# An antibody Fv against a glyoxalase-family protein

The target was a glyoxalase/fosfomycin resistance/dioxygenase domain-containing protein from Pseudomonadota. Its site was largely helical, mixing hydrophobic and polar side chains.

Target sequence: MVALKARTWLVAQTFHATALAHGGKSEGAPGLRPHYGKDFYVAYVRDPDGNKLAAVCRGFVELQEASS

Starting design: VH: QVQLQESGPGLVKPSQTLSLTCSFSGFSLSTDDPNIGWIRQPSGKGLEWLAHIIEGDLKAYNPSLKSRLTISKDTSKNQVSLKITSVTAADTAVYFCARILDGKEAFDSWGQGTLVTVSS VL: DIQMTQSTSSLSASVGDRVTITCRASQSISNLLNWYQQKPGKAVKLLIYWASRLQSGVPSRFSGSGSGTDYTLTISSLQQEDFATYFCQQFLALPWTFGQGTKLEIK

Predicted structure:
Amino acid sequence: MVALKARTWLVAQTFHATALAHGGKSEGAPGLRPHYGKDFYVAYVRDPDGNKLAAVCRGFVELQEASS
Amino acid sequence: QVQLQESGPGLVKPSQTLSLTCSFSGFSLSTDDPNIGWIRQPSGKGLEWLAHIIEGDLKAYNPSLKSRLTISKDTSKNQVSLKITSVTAADTAVYFCARILDGKEAFDSWGQGTLVTVSS
Amino acid sequence: DIQMTQSTSSLSASVGDRVTITCRASQSISNLLNWYQQKPGKAVKLLIYWASRLQSGVPSRFSGSGSGTDYTLTISSLQQEDFATYFCQQFLALPWTFGQGTKLEIK
């Protein structure tokens, strides 16, 4: 499985939708996975060649609260 | 002074393609690369998310419209467009474009909306 | 798809009243919920994001709360300009979905 960093939750959501539009299959809808940690957001797809891909966003809420 | 403005045909006949554009002031596609979404509202009804286009030309579409949607950015015109093919009376609505603000994941700036009526 | 339900379609109140508008999600959305205000002929306005965070420029009489599946928008002292329709929206998952709206009418 290949894991890609997503800068935002919006990017993770849109990556998943784009992959599905290009012949991919969902292996896990975009969402929080609290058992992997608070603020762990991930989407999983399987591409047409059978490769499992993940888009992972960690710490997004914490970074937004700290930025000014 | 972020402002968005929709432009559309007003009246479209059934089976035709509906073309909408979103124009901006207070930011630009070439320098800001904003996230832009389209939402519609049939008369007296709720809001329906249609599509969005974000950084890196990533796109998402509401599957309920069965691939009738195409969204694109035109950086030279500073516009985002939405096309809806094979329209029916069910596509009669007010159409809004809106910016999706990173960090809030919310439509923070909306246009005023443009009415599109599908009628023979 | 996550369905958002606003059980009250229309609500009447007087200036100065405390008003509560509710929104229920078909599954837990972990506070990933926004509130919007819509007035006829005007651009829709973001009020609250992340269930409880006040958008810049929005009066402090607006507040949001809730968790899990149940969320509320509260106007602590209703003003004449608050006559509008209010929508909730989840952003946990695509397709993003809105509640049907609650129209607030001033007596």

All structures and outcomes here were computed predictions, unverified by measurement. Numbering is sequential along each chain. Binder residues are marked heavy or light, and unmarked residues belong to the target.

Initially, the heavy chain covered R7, L10, V11 and T14, while the light chain lay against W9, Q13, F60 and E65. Each mutant was made from, and compared with, the incumbent, the best design so far.

## Heavy L to H at position 58, light W to V at position 96

These substitutions were predicted to destabilize the complex greatly. Heavy L58 had rested on T14, while light W96 had covered L10 and hydrogen-bonded to Q13. Valine may have left a cavity, but the mutant could not be placed reliably.

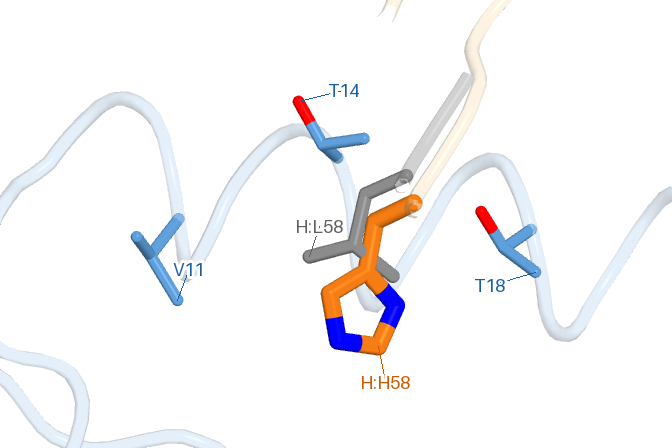
Heavy L to H at position 58 near V11, T14 and T18, with the old side chain gray, the new orange and target residues blue. The close-ups each come from a single predicted structure, whose polar contacts are dashed; the text goes by what most predictions agree on, which may be fewer bonds.

## Heavy I to V at position 54, heavy K to E at position 59

The modelled outcome for target engagement was essentially no change, so the incumbent stayed. The shorter valine lost V11, while heavy L58 gained F15. Heavy position 59 bonded to T18 through backbone, probably explaining why it tolerated charge reversal.

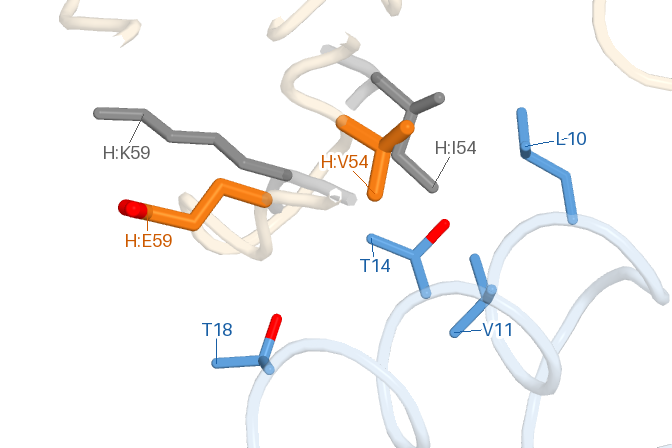
Heavy I to V at position 54 and K to E at position 59, with L10, V11, T14 and T18.

## Heavy G to Q at position 103, light F to L at position 91

After these substitutions, the binder was predicted to bind tighter and became the incumbent. Glutamine, like glycine, only grazed F60 and Q64, and light position 91 lost its backbone hydrogen bond to Q13 in this model. The contacts did not explain the gain.

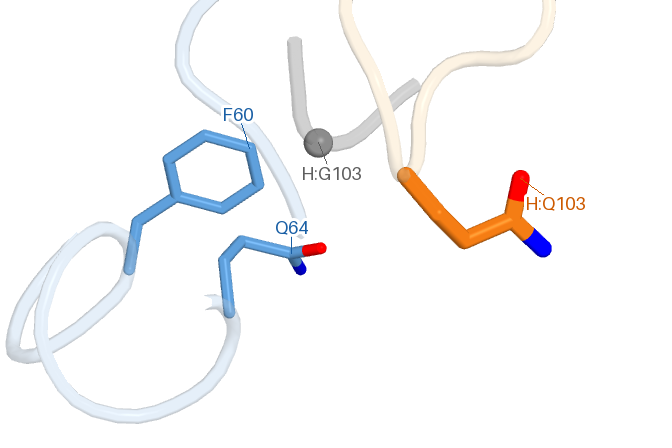
Heavy G to Q at position 103, beside F60 and Q64.

## Heavy I to V at position 54, light L to Y at position 92

This mutant's estimated affinity was far higher than the incumbent's, and both substitutions were carried forward. Light L92 had offered only a backbone hydrogen bond to Q13. Tyrosine kept it, added another to Y41, packed against W9, Y41 and target L32, and bonded to the latter's backbone. A ring with a polar tip plausibly suited this patch, although its effect was not isolated. Heavy V54 again lost V11.

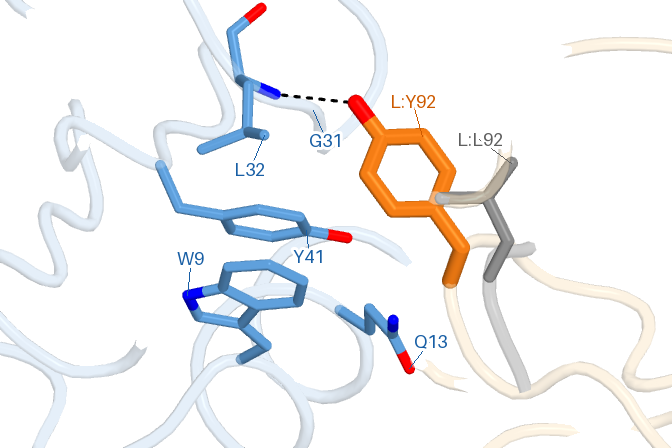
Light L to Y at position 92, among target W9, Q13, L32 and Y41.

## Heavy V to I at position 54, light W to F at position 96

This pair stabilized the modelled complex and was kept. Restoring isoleucine recovered V11. Phenylalanine retained L10 and packed against Q13 instead of hydrogen-bonding to it. Heavy E105 took up a bond to Q13 while losing F60 and its bond to the W9 backbone. Better hydrophobic fit at either position could have contributed.

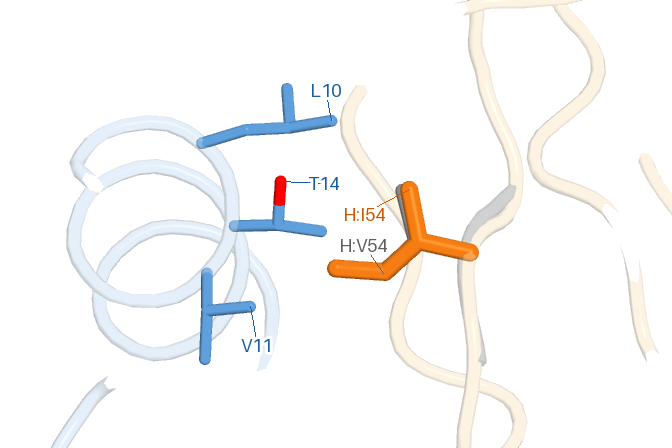
Heavy V to I at position 54, with L10, V11 and T14.

## Heavy A to D at position 60, light L to K at position 32

The predicted outcome for engagement was a large loss. Heavy A60 had skimmed T14 and A17, and light L32 had leaned on W9. Charges may have been costly beside these uncharged surfaces, but no dependable binding arrangement emerged to show it.

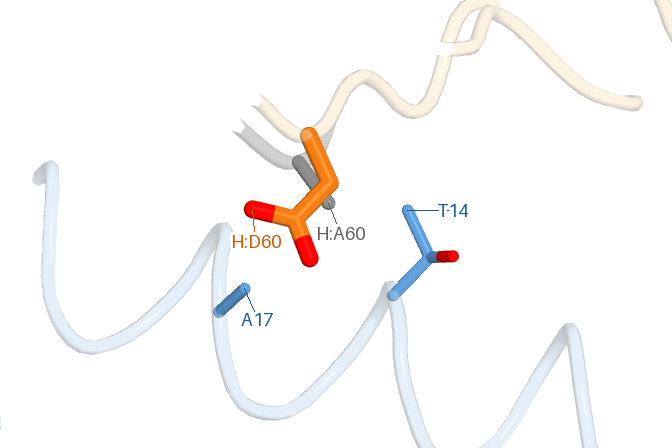
Heavy A to D at position 60, near T14 and A17.

## Light L to N at position 32, light F to Y at position 96

With these substitutions, the binder was expected to bind much as before, and the incumbent stayed. Asparagine still touched W9. Tyrosine preserved the packing against L10 and Q13 and hydrogen-bonded to Q13, but heavy E105 lost its own bond there, suggesting an even trade.

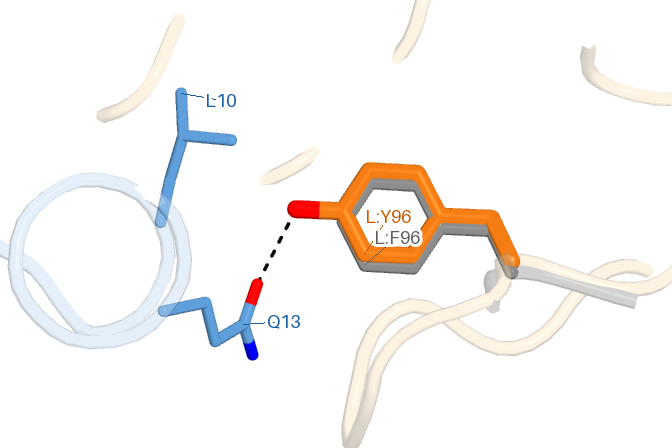
Light F to Y at position 96, beside L10 and Q13.

## Heavy E to Q at position 105, light L to Y at position 32

Estimated affinity fell far below the incumbent's. Glutamine kept the hydrogen bonds to Q13 and the L10 backbone but lost W9. Tyrosine reached F60 as well as W9, while light W50 lost W9 and light Y92 stopped packing against Y41. The larger ring may have disturbed its neighbours, or the missing charge may have mattered.

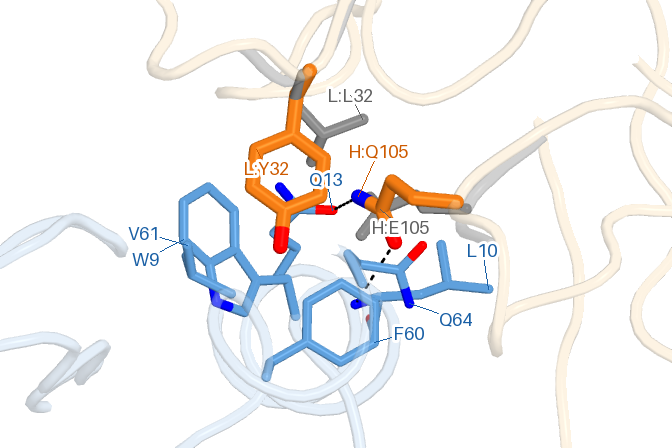
Heavy E to Q at position 105 and light L to Y at position 32, with W9, L10, Q13 and F60.

## Heavy I to M at position 100, light Y to M at position 92

These substitutions strongly destabilized the predicted complex. Heavy M100 still met L10. Light M92 retained W9 and target L32 but lost the packing against Y41 and the bond to target L32's backbone. This suggested that tyrosine's ring and hydroxyl mattered, without ruling out a heavy-chain effect.

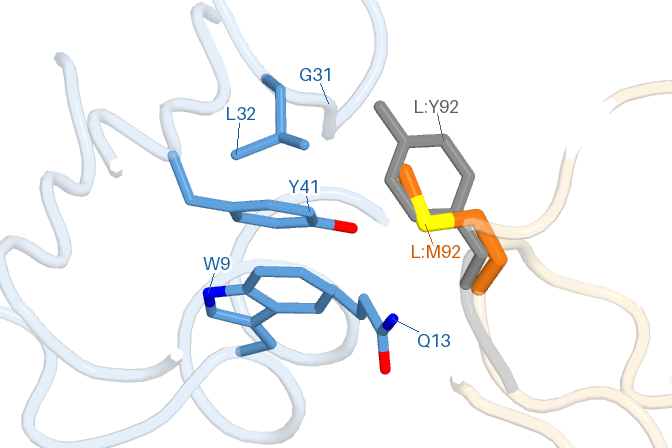
Light Y to M at position 92, among target W9, L32 and Y41.

## Heavy N to F at position 35, heavy E to F at position 105

The computed outcome for engagement was a loss. Heavy F35 made fuller contact with L10, and heavy F105 touched W9, L10, Q13 and F60. However, glutamate's hydrogen bonds vanished, and heavy I54 and D102 lost L10. Added hydrophobic bulk apparently did not compensate.

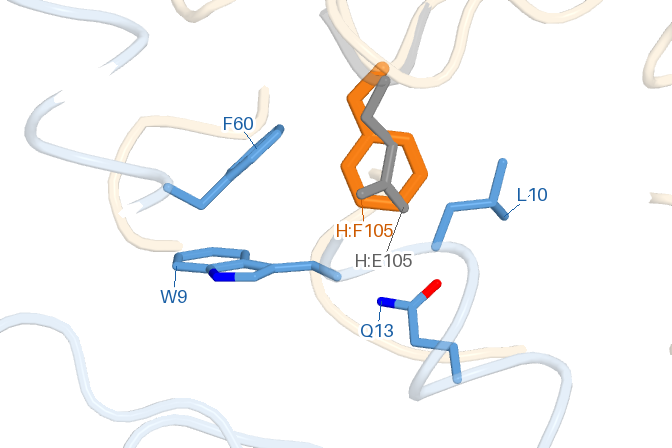
Heavy E to F at position 105, with W9, L10, Q13 and F60.

## Heavy I to R at position 54, light R to S at position 53

After these substitutions, the binder was predicted to bind far more loosely. Heavy I54 had fitted against L10, V11 and T14, probably a poor setting for a long, charged arginine. Serine may also have been too short to reach S67 and S68 as light R53 had. The mutant's placement was too uncertain to check either idea.

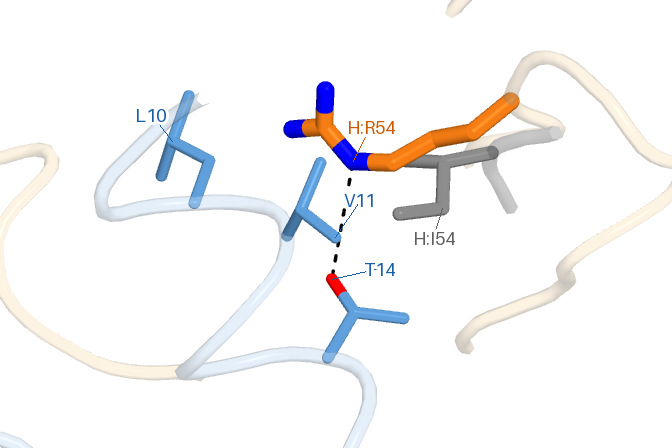
Heavy I to R at position 54, near L10, V11 and T14.

## Heavy K to N at position 59, heavy K to T at position 104

Estimated affinity was close to the incumbent's, and neither substitution was kept. The backbone bond from heavy position 59 to T18 again survived. Heavy K104 had merely brushed F60 and Q64, and threonine brushed only F60, so neither lysine seemed essential.

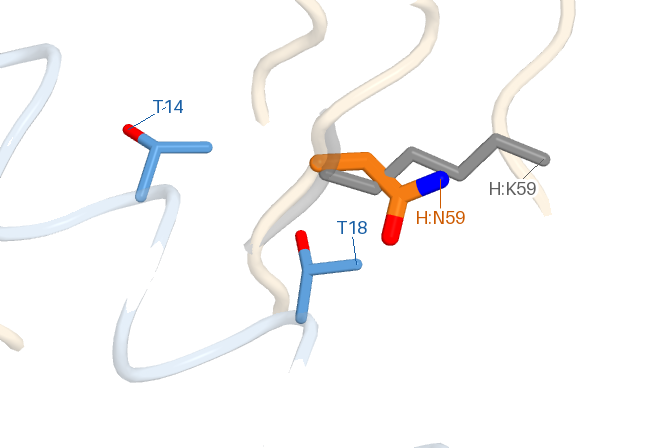
Heavy K to N at position 59, beside T14 and T18.

## Heavy E to W at position 105, light L to I at position 32

This pair greatly destabilized the modelled complex. Tryptophan touched W9, Y41 and F60 but lacked glutamate's hydrogen bonds, and light I32 made no lasting contact. The binder shifted, with heavy H52 losing L10 and heavy L58 losing F15 and T18, perhaps to accommodate the bulky indole.

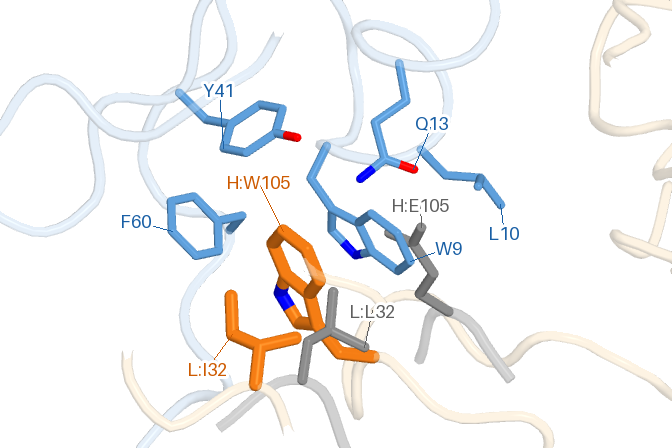
Heavy E to W at position 105 and light L to I at position 32, with W9, L10, Y41 and F60.

## Heavy E to G at position 55, heavy Q to P at position 103

The predicted result was a loss of engagement. Glycine removed the salt bridge to R7. Proline kept the backbone bond to Q64 and packed against F60, but neighbouring heavy D102 lost T8 and L10. Either lost charge pairing or a stiffened loop could have been responsible.

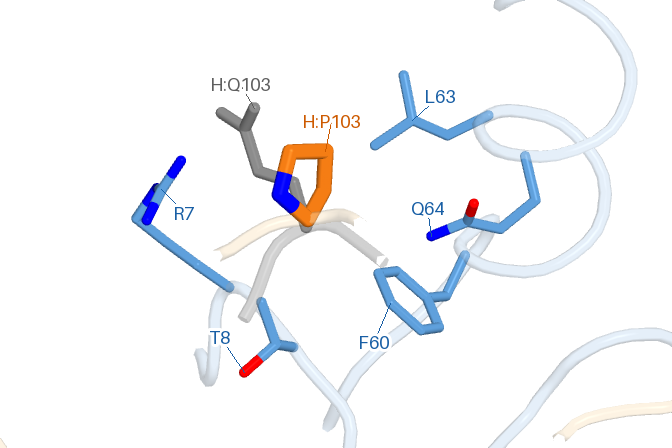
Heavy Q to P at position 103, near F60, L63 and Q64.

## Heavy L to T at position 58, light Y to W at position 92

With this pair, the binder was expected to bind much more loosely. The smaller threonine lost F15. Tryptophan covered target G31, L32 and Y41 but lost W9 and the hydrogen bonds to target L32 and Y41, suggesting that a larger ring could not stand in for tyrosine.

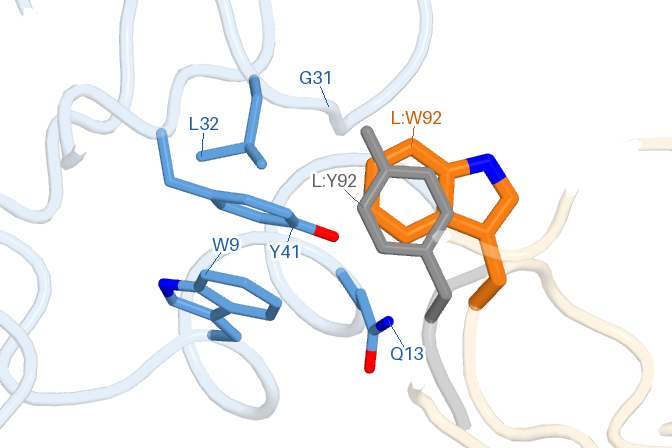
Light Y to W at position 92, among target W9, G31, L32 and Y41.

## Heavy I to Y at position 54, heavy Q to L at position 103

This mutant's estimated affinity was far lower than the incumbent's. Tyrosine hydrogen-bonded to R7 and retained V11 but lost L10 and T14, while leucine preserved the backbone bond to Q64. A poor fit at heavy position 54 seemed the likelier cause.

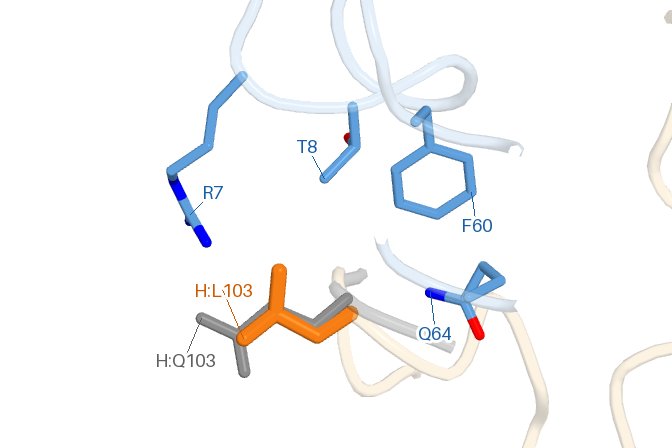
Heavy Q to L at position 103, with R7, T8, F60 and Q64.

## The final design

The best design carried heavy G to Q at position 103 and light F to L at position 91, L to Y at position 92 and W to F at position 96. It was predicted to bind far better than the start, with a confidently modelled interface.

Final sequence: VH: QVQLQESGPGLVKPSQTLSLTCSFSGFSLSTDDPNIGWIRQPSGKGLEWLAHIIEGDLKAYNPSLKSRLTISKDTSKNQVSLKITSVTAADTAVYFCARILDQKEAFDSWGQGTLVTVSS VL: DIQMTQSTSSLSASVGDRVTITCRASQSISNLLNWYQQKPGKAVKLLIYWASRLQSGVPSRFSGSGSGTDYTLTISSLQQEDFATYFCQQLYALPFTFGQGTKLEIK

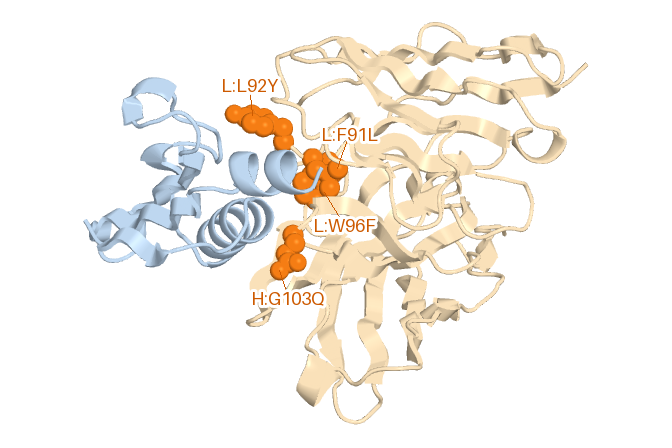
The final complex, with the target pale blue, the binder pale orange and side chains differing from the start as orange spheres.

## What the target wants from a binder

Because substitutions came in pairs, preferences at single positions remained inferences. The predictions favored tyrosine at light position 92, against target W9, L32 and Y41. Along the helix from W9 to T18, they favored aliphatic side chains at heavy positions 54, 58 and 100, phenylalanine or tyrosine at light position 96, and leucine or asparagine at light position 32.

They also favored keeping the polar anchors: heavy E105 for Q13 and the L10 backbone, and heavy E55 and D102 for R7. Heavy positions 59 and 104 tolerated change. Designs fared worse in the predictions when they carried aromatic rings at heavy positions 54 or 105, new charges against the helix's uncharged face, or small residues at heavy position 55 or light position 96.